# Designing an antibody Fv against a bacterial cold shock protein

The starting design is an antibody Fv that sits against a bacterial protein, probable cold shock protein A, mainly through its heavy-chain loops. All structures and binding outcomes here are computed predictions, not assay results.

Target: MAHGTVKWFDSKKGFGFITADDGGPDVFVDYTEVEGSGFRSLEEGQRVRFDIRRAKAGPEARGVQILR

Starting design: VH: QVQLVESGGGVVRPGRSLRLSCAASGFTFRRHEMNWVRQAPGKGLEWVAYISLRGNEKYYRDSVKGRFTISRDDSKNTLYLQMNSLRTEDTAVYYCARRGRKRTLIILILPGLDVWGLGTTVTVSS VL: DIVMTQSPLSLSVTPGEPASISCRSSQSLLNSDGDYVLDWYLQKPGHSPQLLIYLASKRFSGVPDRFSGSGSGTEYTLKISRVEAEDVGVYYCMQLVEFPYTFGQGTKLEIK

Predicted starting complex, target first:
């Protein structure tokens, strides 16, 4: 379980990157990993909680929840 | 194994309707933009329609606008093309095609149409 | 609409010899990311099209390195350094920079 801040997110292409609080490379997020109902999207500066999965091209976020 | 399989083609008279289906397997369907491309007998490739990965944006070639509707059902991993008011010039093999999606460390690349189905034949004749 | 014009429309190549196919667009294929969004496809006889080259010059996975793409702006070239028998078919360029997406007319490659 990691925490971070959304660096940027392209809502049309359905992907973005998160700056993790613990450092390391930016974490890729696909819109299908954003939890919740309705239009799954993120905005720059949102605080998020997520799990990290290692993939060939770098770390990826799983189960992304927007924090209040 | 990544695969697209079209179905629903047939022989119909002008003015009738057909619904094409494209069953996707072996990949996360809802992450990909999808397209229909057709090829009339002995002719080249012609793009027909596009649907965004979220299903909220659709574009059509002018000659089919108002008659054809592209749609997707992500729960069934299926792309559709509803073809109404068919004309003889719509006679073609219809392919569904996936827009590629390749992640790098810092960006996402959309390679071209990287997976194609085998096609389904639509013949419109009187 | 962006018109894509291929030349030649047909060519006959001795096995082992090079081949070159040109594609010209009616306007620049540069997108907002600074990429030229021009693909090359091969349709072998009796088969669906297959992607060879994307973004003008990037070889798709599994495509032999004898295939190469180049170009920018409105002029693009596909080269085959040594034609083999399995390269027979129709080659298409396609722009994906703006709707409607459009193909060239195709270039039929034959062995002779």
């Amino acid at each position: 379980m990691a925490h971070g801040t959304v660096k940027w997110f392209d809502s049309k292409k359905g992907f973005g990157f998160i700056t993790a609080d613990d450092g390391g490379p930016d974490v890729f997020v696909d819109y299908t990993e954003v939890e919740g109902s309705g239009f799954r999207s993120l905005e720059e500066g949102q605080r998020v909680r997520f799990d990290i999965r290692r993939a060939k091209a770098g770390p990826e976020a799983r189960g992304v929840q927007i924090l209040r | 194994q990544v695969q697209l399989v079209e179905s629903g083609g047939g022989v119909v008279r002008p003015g009738r309707s057909l619904r094409l289906s494209c069953a996707a397997s072996g990949f996360t369907f809802r992450r990909h933009e999808m397209n229909w491309v057709r090829q009339a007998p002995g002719k080249g490739l012609e793009w027909v329609a596009y649907i965004s990965l979220r299903g909220n944006e659709k574009y059509y070639r002018d000659s089919v606008k108002g008659r054809f509707t592209i749609s997707r059902d992500d729960s069934k991993n299926t792309l559709y093309l509803q073809m109404n008011s068919l004309r003889t010039e719509d006679t073609a093999v219809y392919y569904c095609a996936r827009r590629g999606r390749k992640r790098t460390l810092i960006i996402l690349i959309l390679p071209g149409l990287d997976v194609w189905g085998l096609g389904t034949t639509v013949t419109v004749s009187s | 609409d962006i018109v894509m014009t291929q030349s030649p429309l047909s060519l006959s190549v001795t096995p082992g010899e090079p081949a070159s196919i040109s594609c010209r667009s009616s306007q620049s294929l540069l997108n907002s990311d600074g990429d030229y969004v021009l693909d090359w496809y091969l349709q072998k006889p009796g088969h669906s099209p297959q992607l060879l080259i994307y973004l003008a010059s990037k070889r798709f996975s599994g495509v032999p390195d004898r295939f190469s793409g180049s170009g920018s702006g409105t002029e693009y070239t596909l080269k085959i350094s040594r034609v083999e028998a399995e390269d027979v078919g129709v080659y298409y360029c396609m722009q994906l920079v703006e709707f409607p997406y459009t193909f060239g007319q195709g270039t039929k490659l034959e062995i002779k």

Numbering runs sequentially along each chain. H: and L: mark the binder's heavy and light chains, and unprefixed residues belong to the target.

In CDR-H1, H:R31 forms salt bridges with D30 and E33, while CDR-H2 lies against K13, Y31 and F39. CDR-H3 reaches across F15 and F28 on the target's strands and pairs with D30 and E60. The light chain meets K13.

## 1. H:L105I and L:D33E

H:L105 in CDR-H3 grazes F17, A57 and G58, and L:D33 in CDR-L1 forms a salt bridge with K13. How does this mutant compare with the starting design in affinity?

Prediction: It matches it closely, so the start remains the working design. H:I105 still brushes F17 and A57, and the longer L:E33 keeps the salt bridge.

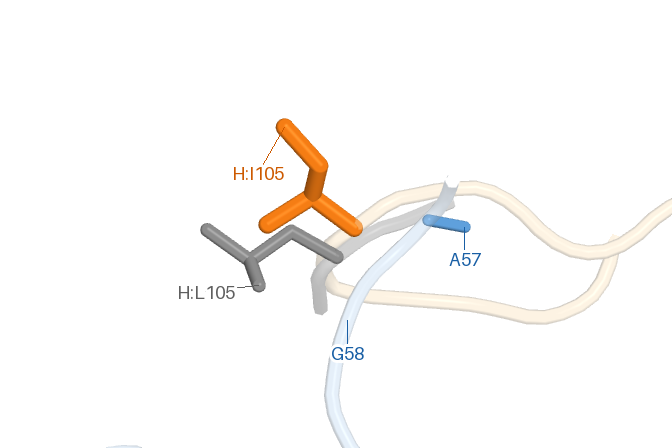
H:L105I near A57 and G58, with the old side chain gray, the new one orange and target residues blue. The close-ups each come from a single predicted structure, whose polar contacts are dashed; the discussion ignores those that don't recur across predictions.

## 2. H:R54Q and H:N56D

In CDR-H2, H:R54 rests on Y31 and F39 and hydrogen-bonds to the S11 and R40 backbones, while H:N56 skims F39. How do these substitutions alter the interaction?

Prediction: It is greatly enhanced, and both enter the working design. H:Q54 lies against Y31, F39 and R40 and keeps the R40 backbone bond. H:D56 settles onto F39, and H:R103 gains a bond to the A57 backbone. Less positive charge near R40 may help, though neither substitution can be credited alone.

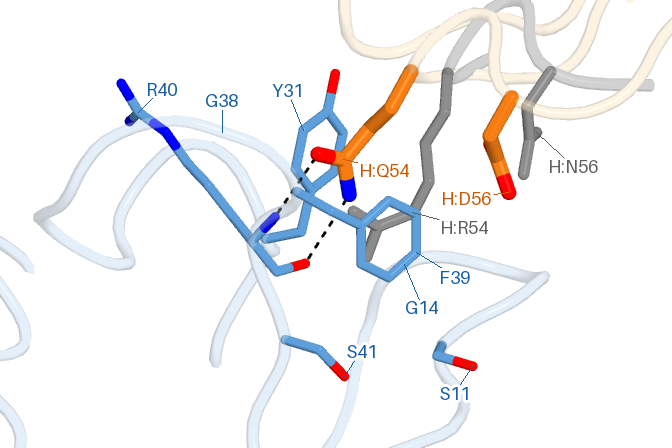
H:R54Q and H:N56D near S11, Y31, F39 and R40.

## 3. H:R30A and H:L105A

H:R30 in CDR-H1 makes a backbone hydrogen bond to Y31, leans on T32 and sits near the likewise positive R40. H:L105 grazes A57. What is the binding outcome?

Prediction: An improvement, and both are carried forward. H:A30 keeps the backbone bond and H:A105 brushes F17 and A57, although H:R103 loses its A57 bond. Relief of repulsion or crowding at H:30 is plausible, but H:L105A may contribute.

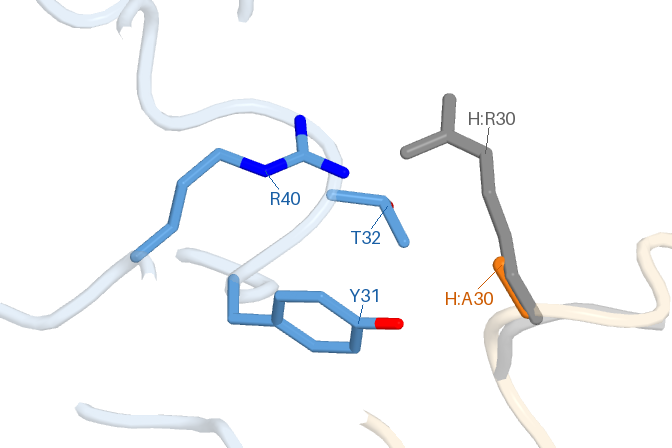
H:R30A near Y31, T32 and R40.

## 4. H:R101L

H:R101 in CDR-H3 forms a salt bridge with D30 and hydrogen-bonds to the K13 and G14 backbones. How does the mutant's affinity compare with the working design's?

Prediction: It falls far short. Leucine makes no lasting contact, and the links from H:R31 to E33 and H:R103 to P59 disappear. This site probably needs arginine's charge and hydrogen-bond donors.

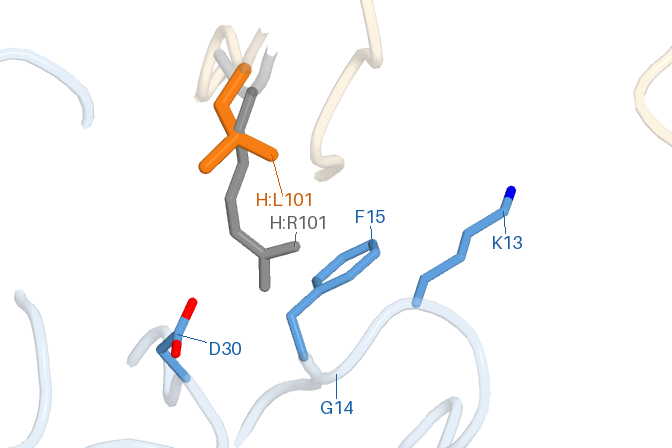
H:R101L near K13, G14 and D30.

## 5. H:I106P

H:I106 in CDR-H3 lightly touches W8 and F17. How does proline alter the interaction?

Prediction: It is essentially unaltered, and isoleucine stays. Proline grazes only F17, and this peripheral position seems to tolerate its more restricted backbone.

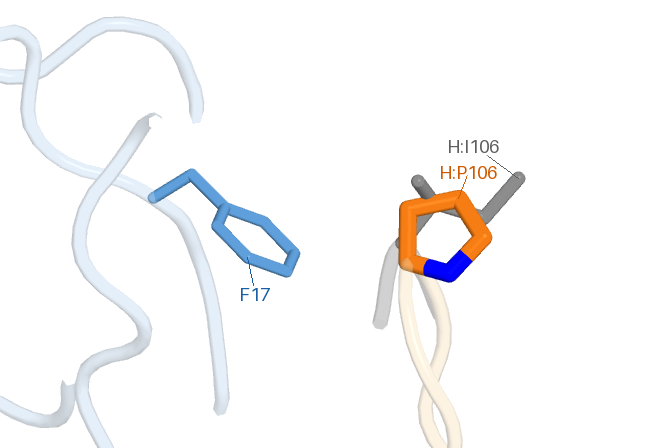
H:I106P near F17.

## 6. H:R103S

H:R103 in CDR-H3 lies along F28, A57, G58 and E60, bonds to the G58 and P59 backbones and pairs with E60's charge. What does serine do to binding?

Prediction: A large reduction. Serine retains only F28, while H:L108 loses its packing against F28 and H:L110 against K13. A short, neutral side chain apparently cannot replace arginine's polar network.

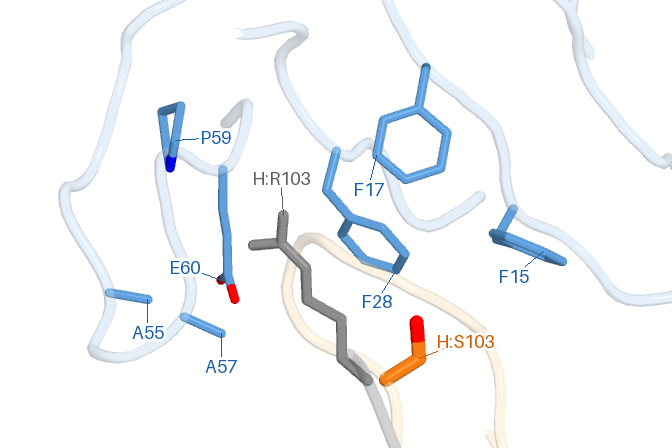
H:R103S near F28, A57, P59 and E60.

## 7. H:Q54S and H:D56N

H:Q54 contacts Y31 and F39 and bonds to the R40 backbone, and H:D56 rests on F39. How does this mutant compare with the working design?

Prediction: It binds far less well. The mutant cannot be placed reliably on the target, so its contacts offer no explanation.

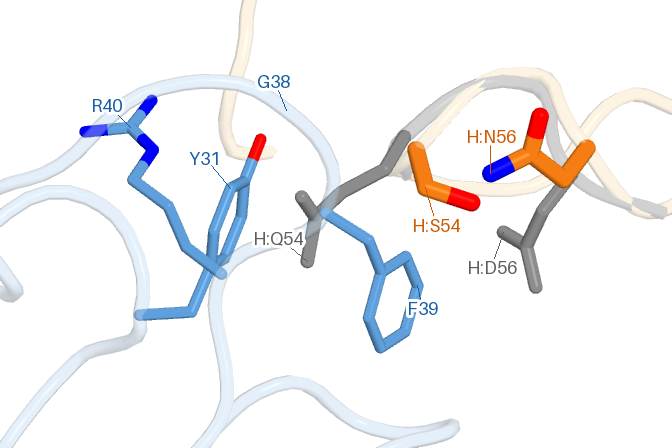
H:Q54S and H:D56N laid onto the earlier design's pose, near Y31, F39 and R40.

## 8. H:R101I and H:T104V

H:R101 engages D30 and the K13 and G14 backbones, while H:T104 in the same loop just reaches A57. How does the interaction change?

Prediction: It is greatly diminished. Neither new residue holds a contact. H:I106 settles against F17, but H:R31 loses its bonds to T32 and E33, and H:R103 its bond to G58. Given mutant 4, losing arginine is the likely main cause.

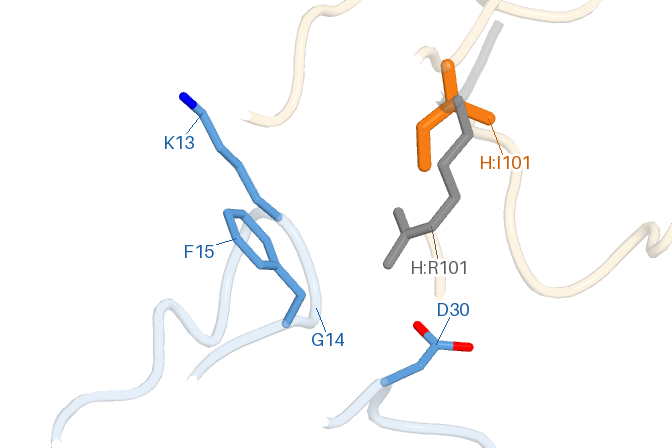
H:R101I near K13, G14 and D30.

## 9. H:L108I

H:L108 in CDR-H3 covers the aromatic rings of F15 and F28. What is the binding outcome with isoleucine?

Prediction: No meaningful shift, so leucine stays. Isoleucine covers the same rings, though H:L53 and H:L110 slip off K13. A similarly sized hydrophobic residue seems sufficient.

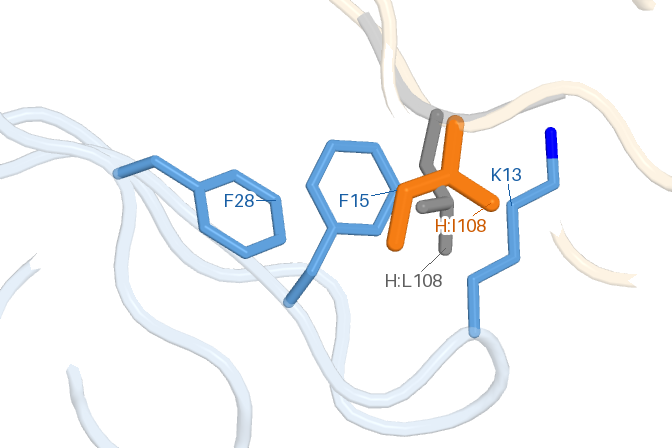
H:L108I near K13, F15 and F28.

## 10. H:L53W and H:L108K

H:L53 in CDR-H2 sits against K13 and Y31, and H:L108 against F15 and F28. How does this mutant's affinity compare with the working design's?

Prediction: It falls far below, and no dependable binding arrangement emerges. Tryptophan may be too bulky, or lysine's charge may suit the aromatic patch poorly, but their effects cannot be separated.

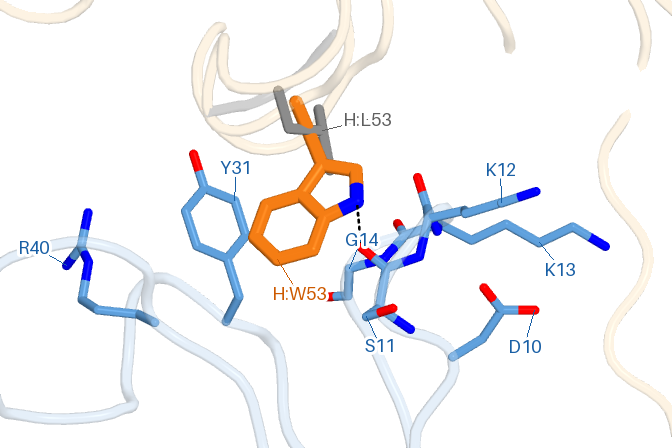
H:L53W near K12, K13 and Y31.

## 11. H:Q54V and H:I107F

H:Q54 bonds to the R40 backbone beside Y31 and F39, and H:I107 in CDR-H3 skims F15 and F17. How do these substitutions affect the interaction?

Prediction: It is much diminished. Valine still meets Y31 and F39, but its side chain cannot hydrogen-bond, and H:D56 comes off F39. H:F107 remains a glancing contact, which makes H:Q54V the likelier cause.

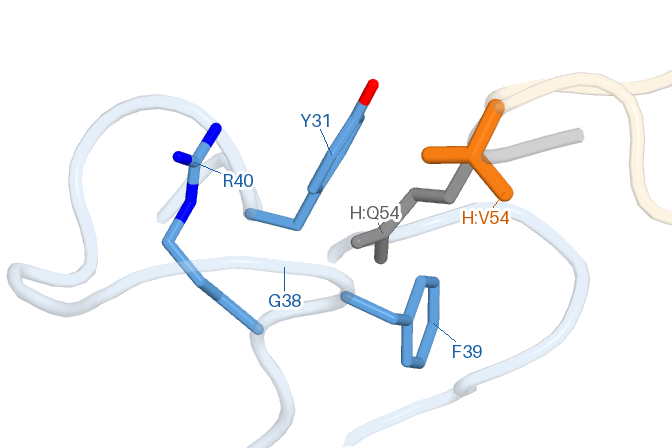
H:Q54V near Y31, F39 and R40.

## 12. H:Q54W and H:I107L

Again H:Q54 meets Y31, F39 and the R40 backbone, and H:I107 brushes F15 and F17. What happens to binding with this pair?

Prediction: A large reduction. Tryptophan spreads over S11, K12, G14, Y31 and F39 without the R40 bond, while H:L107 touches as lightly as before. H:D56 loses F39 and H:L110 loses K13. Broader packing apparently does not make up for these losses.

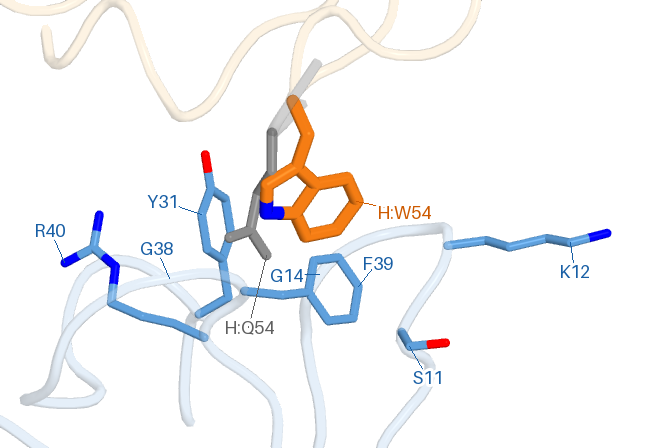
H:Q54W near S11, K12, Y31, F39 and R40.

## 13. H:Q54S

Here only H:Q54 changes, at its site against Y31, F39 and the R40 backbone. How does the mutant compare with the working design?

Prediction: Its affinity falls far short. Serine keeps only F39, and H:D56 leaves that ring as H:L53 moves onto it. Serine is polar but probably too short to reach the R40 backbone. This substitution alone could explain much of mutant 7's decline.

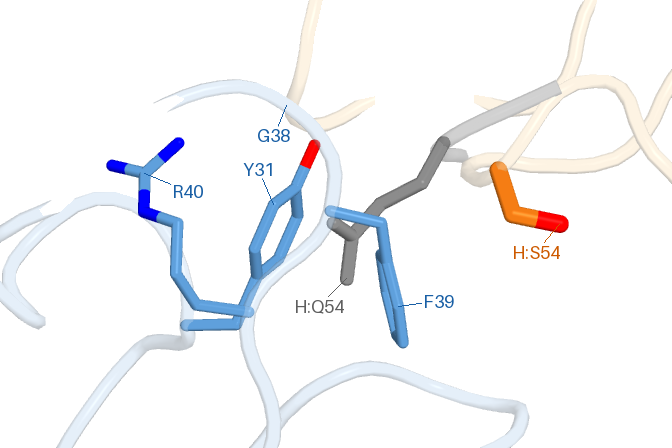
H:Q54S near Y31, F39 and R40.

## 14. H:R101M and H:L108P

H:R101 bonds to K13, G14 and D30, and H:L108 lies on F15 and F28. How do these substitutions alter the interaction?

Prediction: It is diminished. Methionine only grazes F28 and D30, whereas proline keeps the aromatic contacts and H:I106 presses onto F17. H:R31 loses its bonds to T32 and E33, and H:R103 its packing with G58. The missing arginine is again the likely cause.

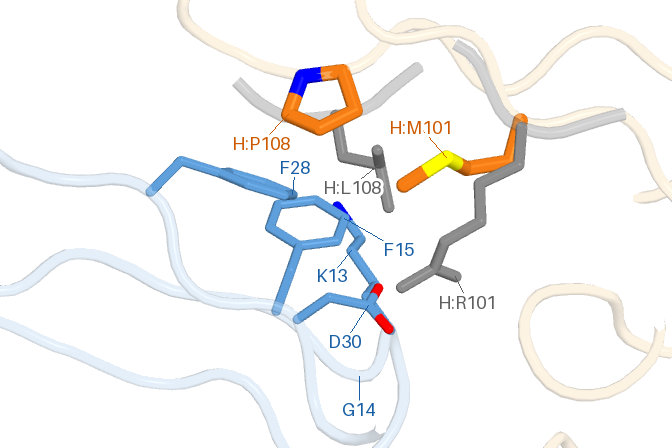
H:R101M and H:L108P near K13, F15, F28 and D30.

## 15. H:A30L

H:A30 meets the target through a backbone hydrogen bond to Y31. What is the binding outcome with leucine?

Prediction: A reduction. Leucine keeps the bond and adds packing against T32, so the contacts do not explain the loss. Arginine also leaned on T32, hinting that bulk here is unhelpful.

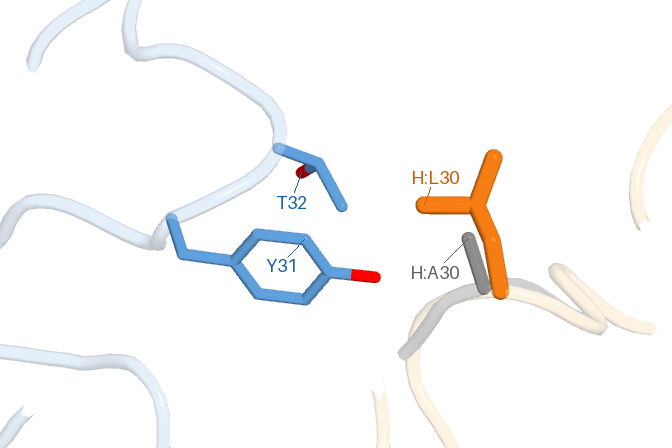
H:A30L near Y31 and T32.

## 16. H:I107T

H:I107 lies at the edge of F15 and F17. How does the threonine mutant compare with the working design in affinity?

Prediction: It outperforms the working design and replaces it. Threonine touches the same rings just as lightly, leaving the gain unexplained by contacts. A smaller, more polar residue may suit this rim position.

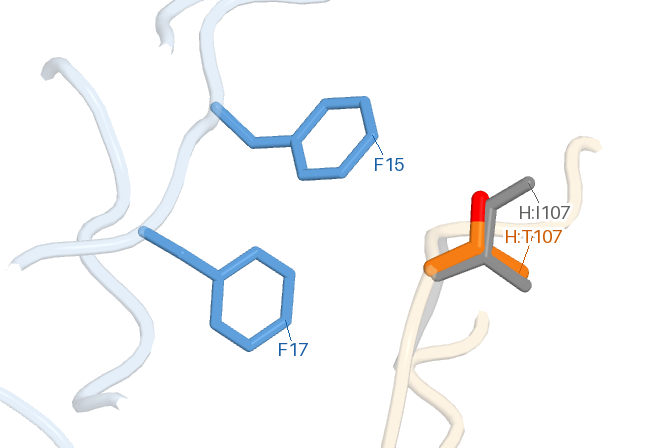
H:I107T near F15 and F17.

## The resulting design

The best design carries H:R30A, H:R54Q, H:N56D, H:L105A and H:I107T. It is predicted to bind far better than the start, with a confidently modelled interface.

Final design: VH: QVQLVESGGGVVRPGRSLRLSCAASGFTFARHEMNWVRQAPGKGLEWVAYISLQGDEKYYRDSVKGRFTISRDDSKNTLYLQMNSLRTEDTAVYYCARRGRKRTAITLILPGLDVWGLGTTVTVSS VL: DIVMTQSPLSLSVTPGEPASISCRSSQSLLNSDGDYVLDWYLQKPGHSPQLLIYLASKRFSGVPDRFSGSGSGTEYTLKISRVEAEDVGVYYCMQLVEFPYTFGQGTKLEIK

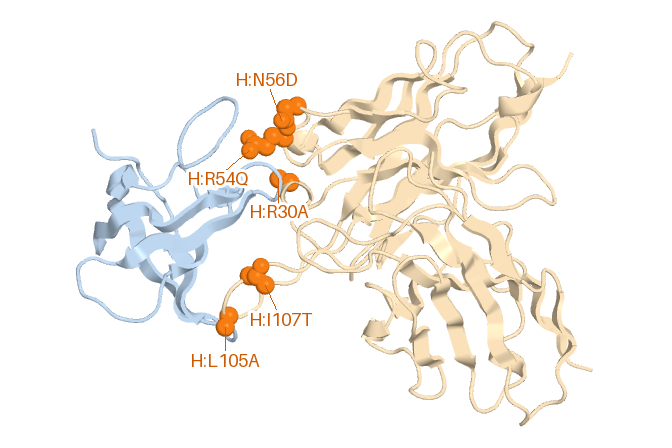
The final complex, with the target pale blue, the binder pale orange and side chains that differ from the start as orange spheres.

## What this target wants

The predictions favor long polar side chains that reach the target's backbone. Arginine suits H:101, joining D30 to K13 and G14, and H:103, joining E60 to G58 and P59. Beside the positive R40, they favor neutral glutamine at H:54, accompanied by aspartate at H:56.

The F15 and F28 patch takes leucine or isoleucine at H:108, while alanine is preferred at H:30 and threonine at H:107. H:R31, H:L53, H:L110 and L:D33 complete the modelled interface, though none is tested alone.

The predictions argue against hydrophobic replacements at H:101, serine at H:103, bulk at H:30, and short or hydrophobic residues at H:54, as well as H:L53W combined with H:L108K. Added packing is a poor trade when it costs a well-placed hydrogen bond or salt bridge.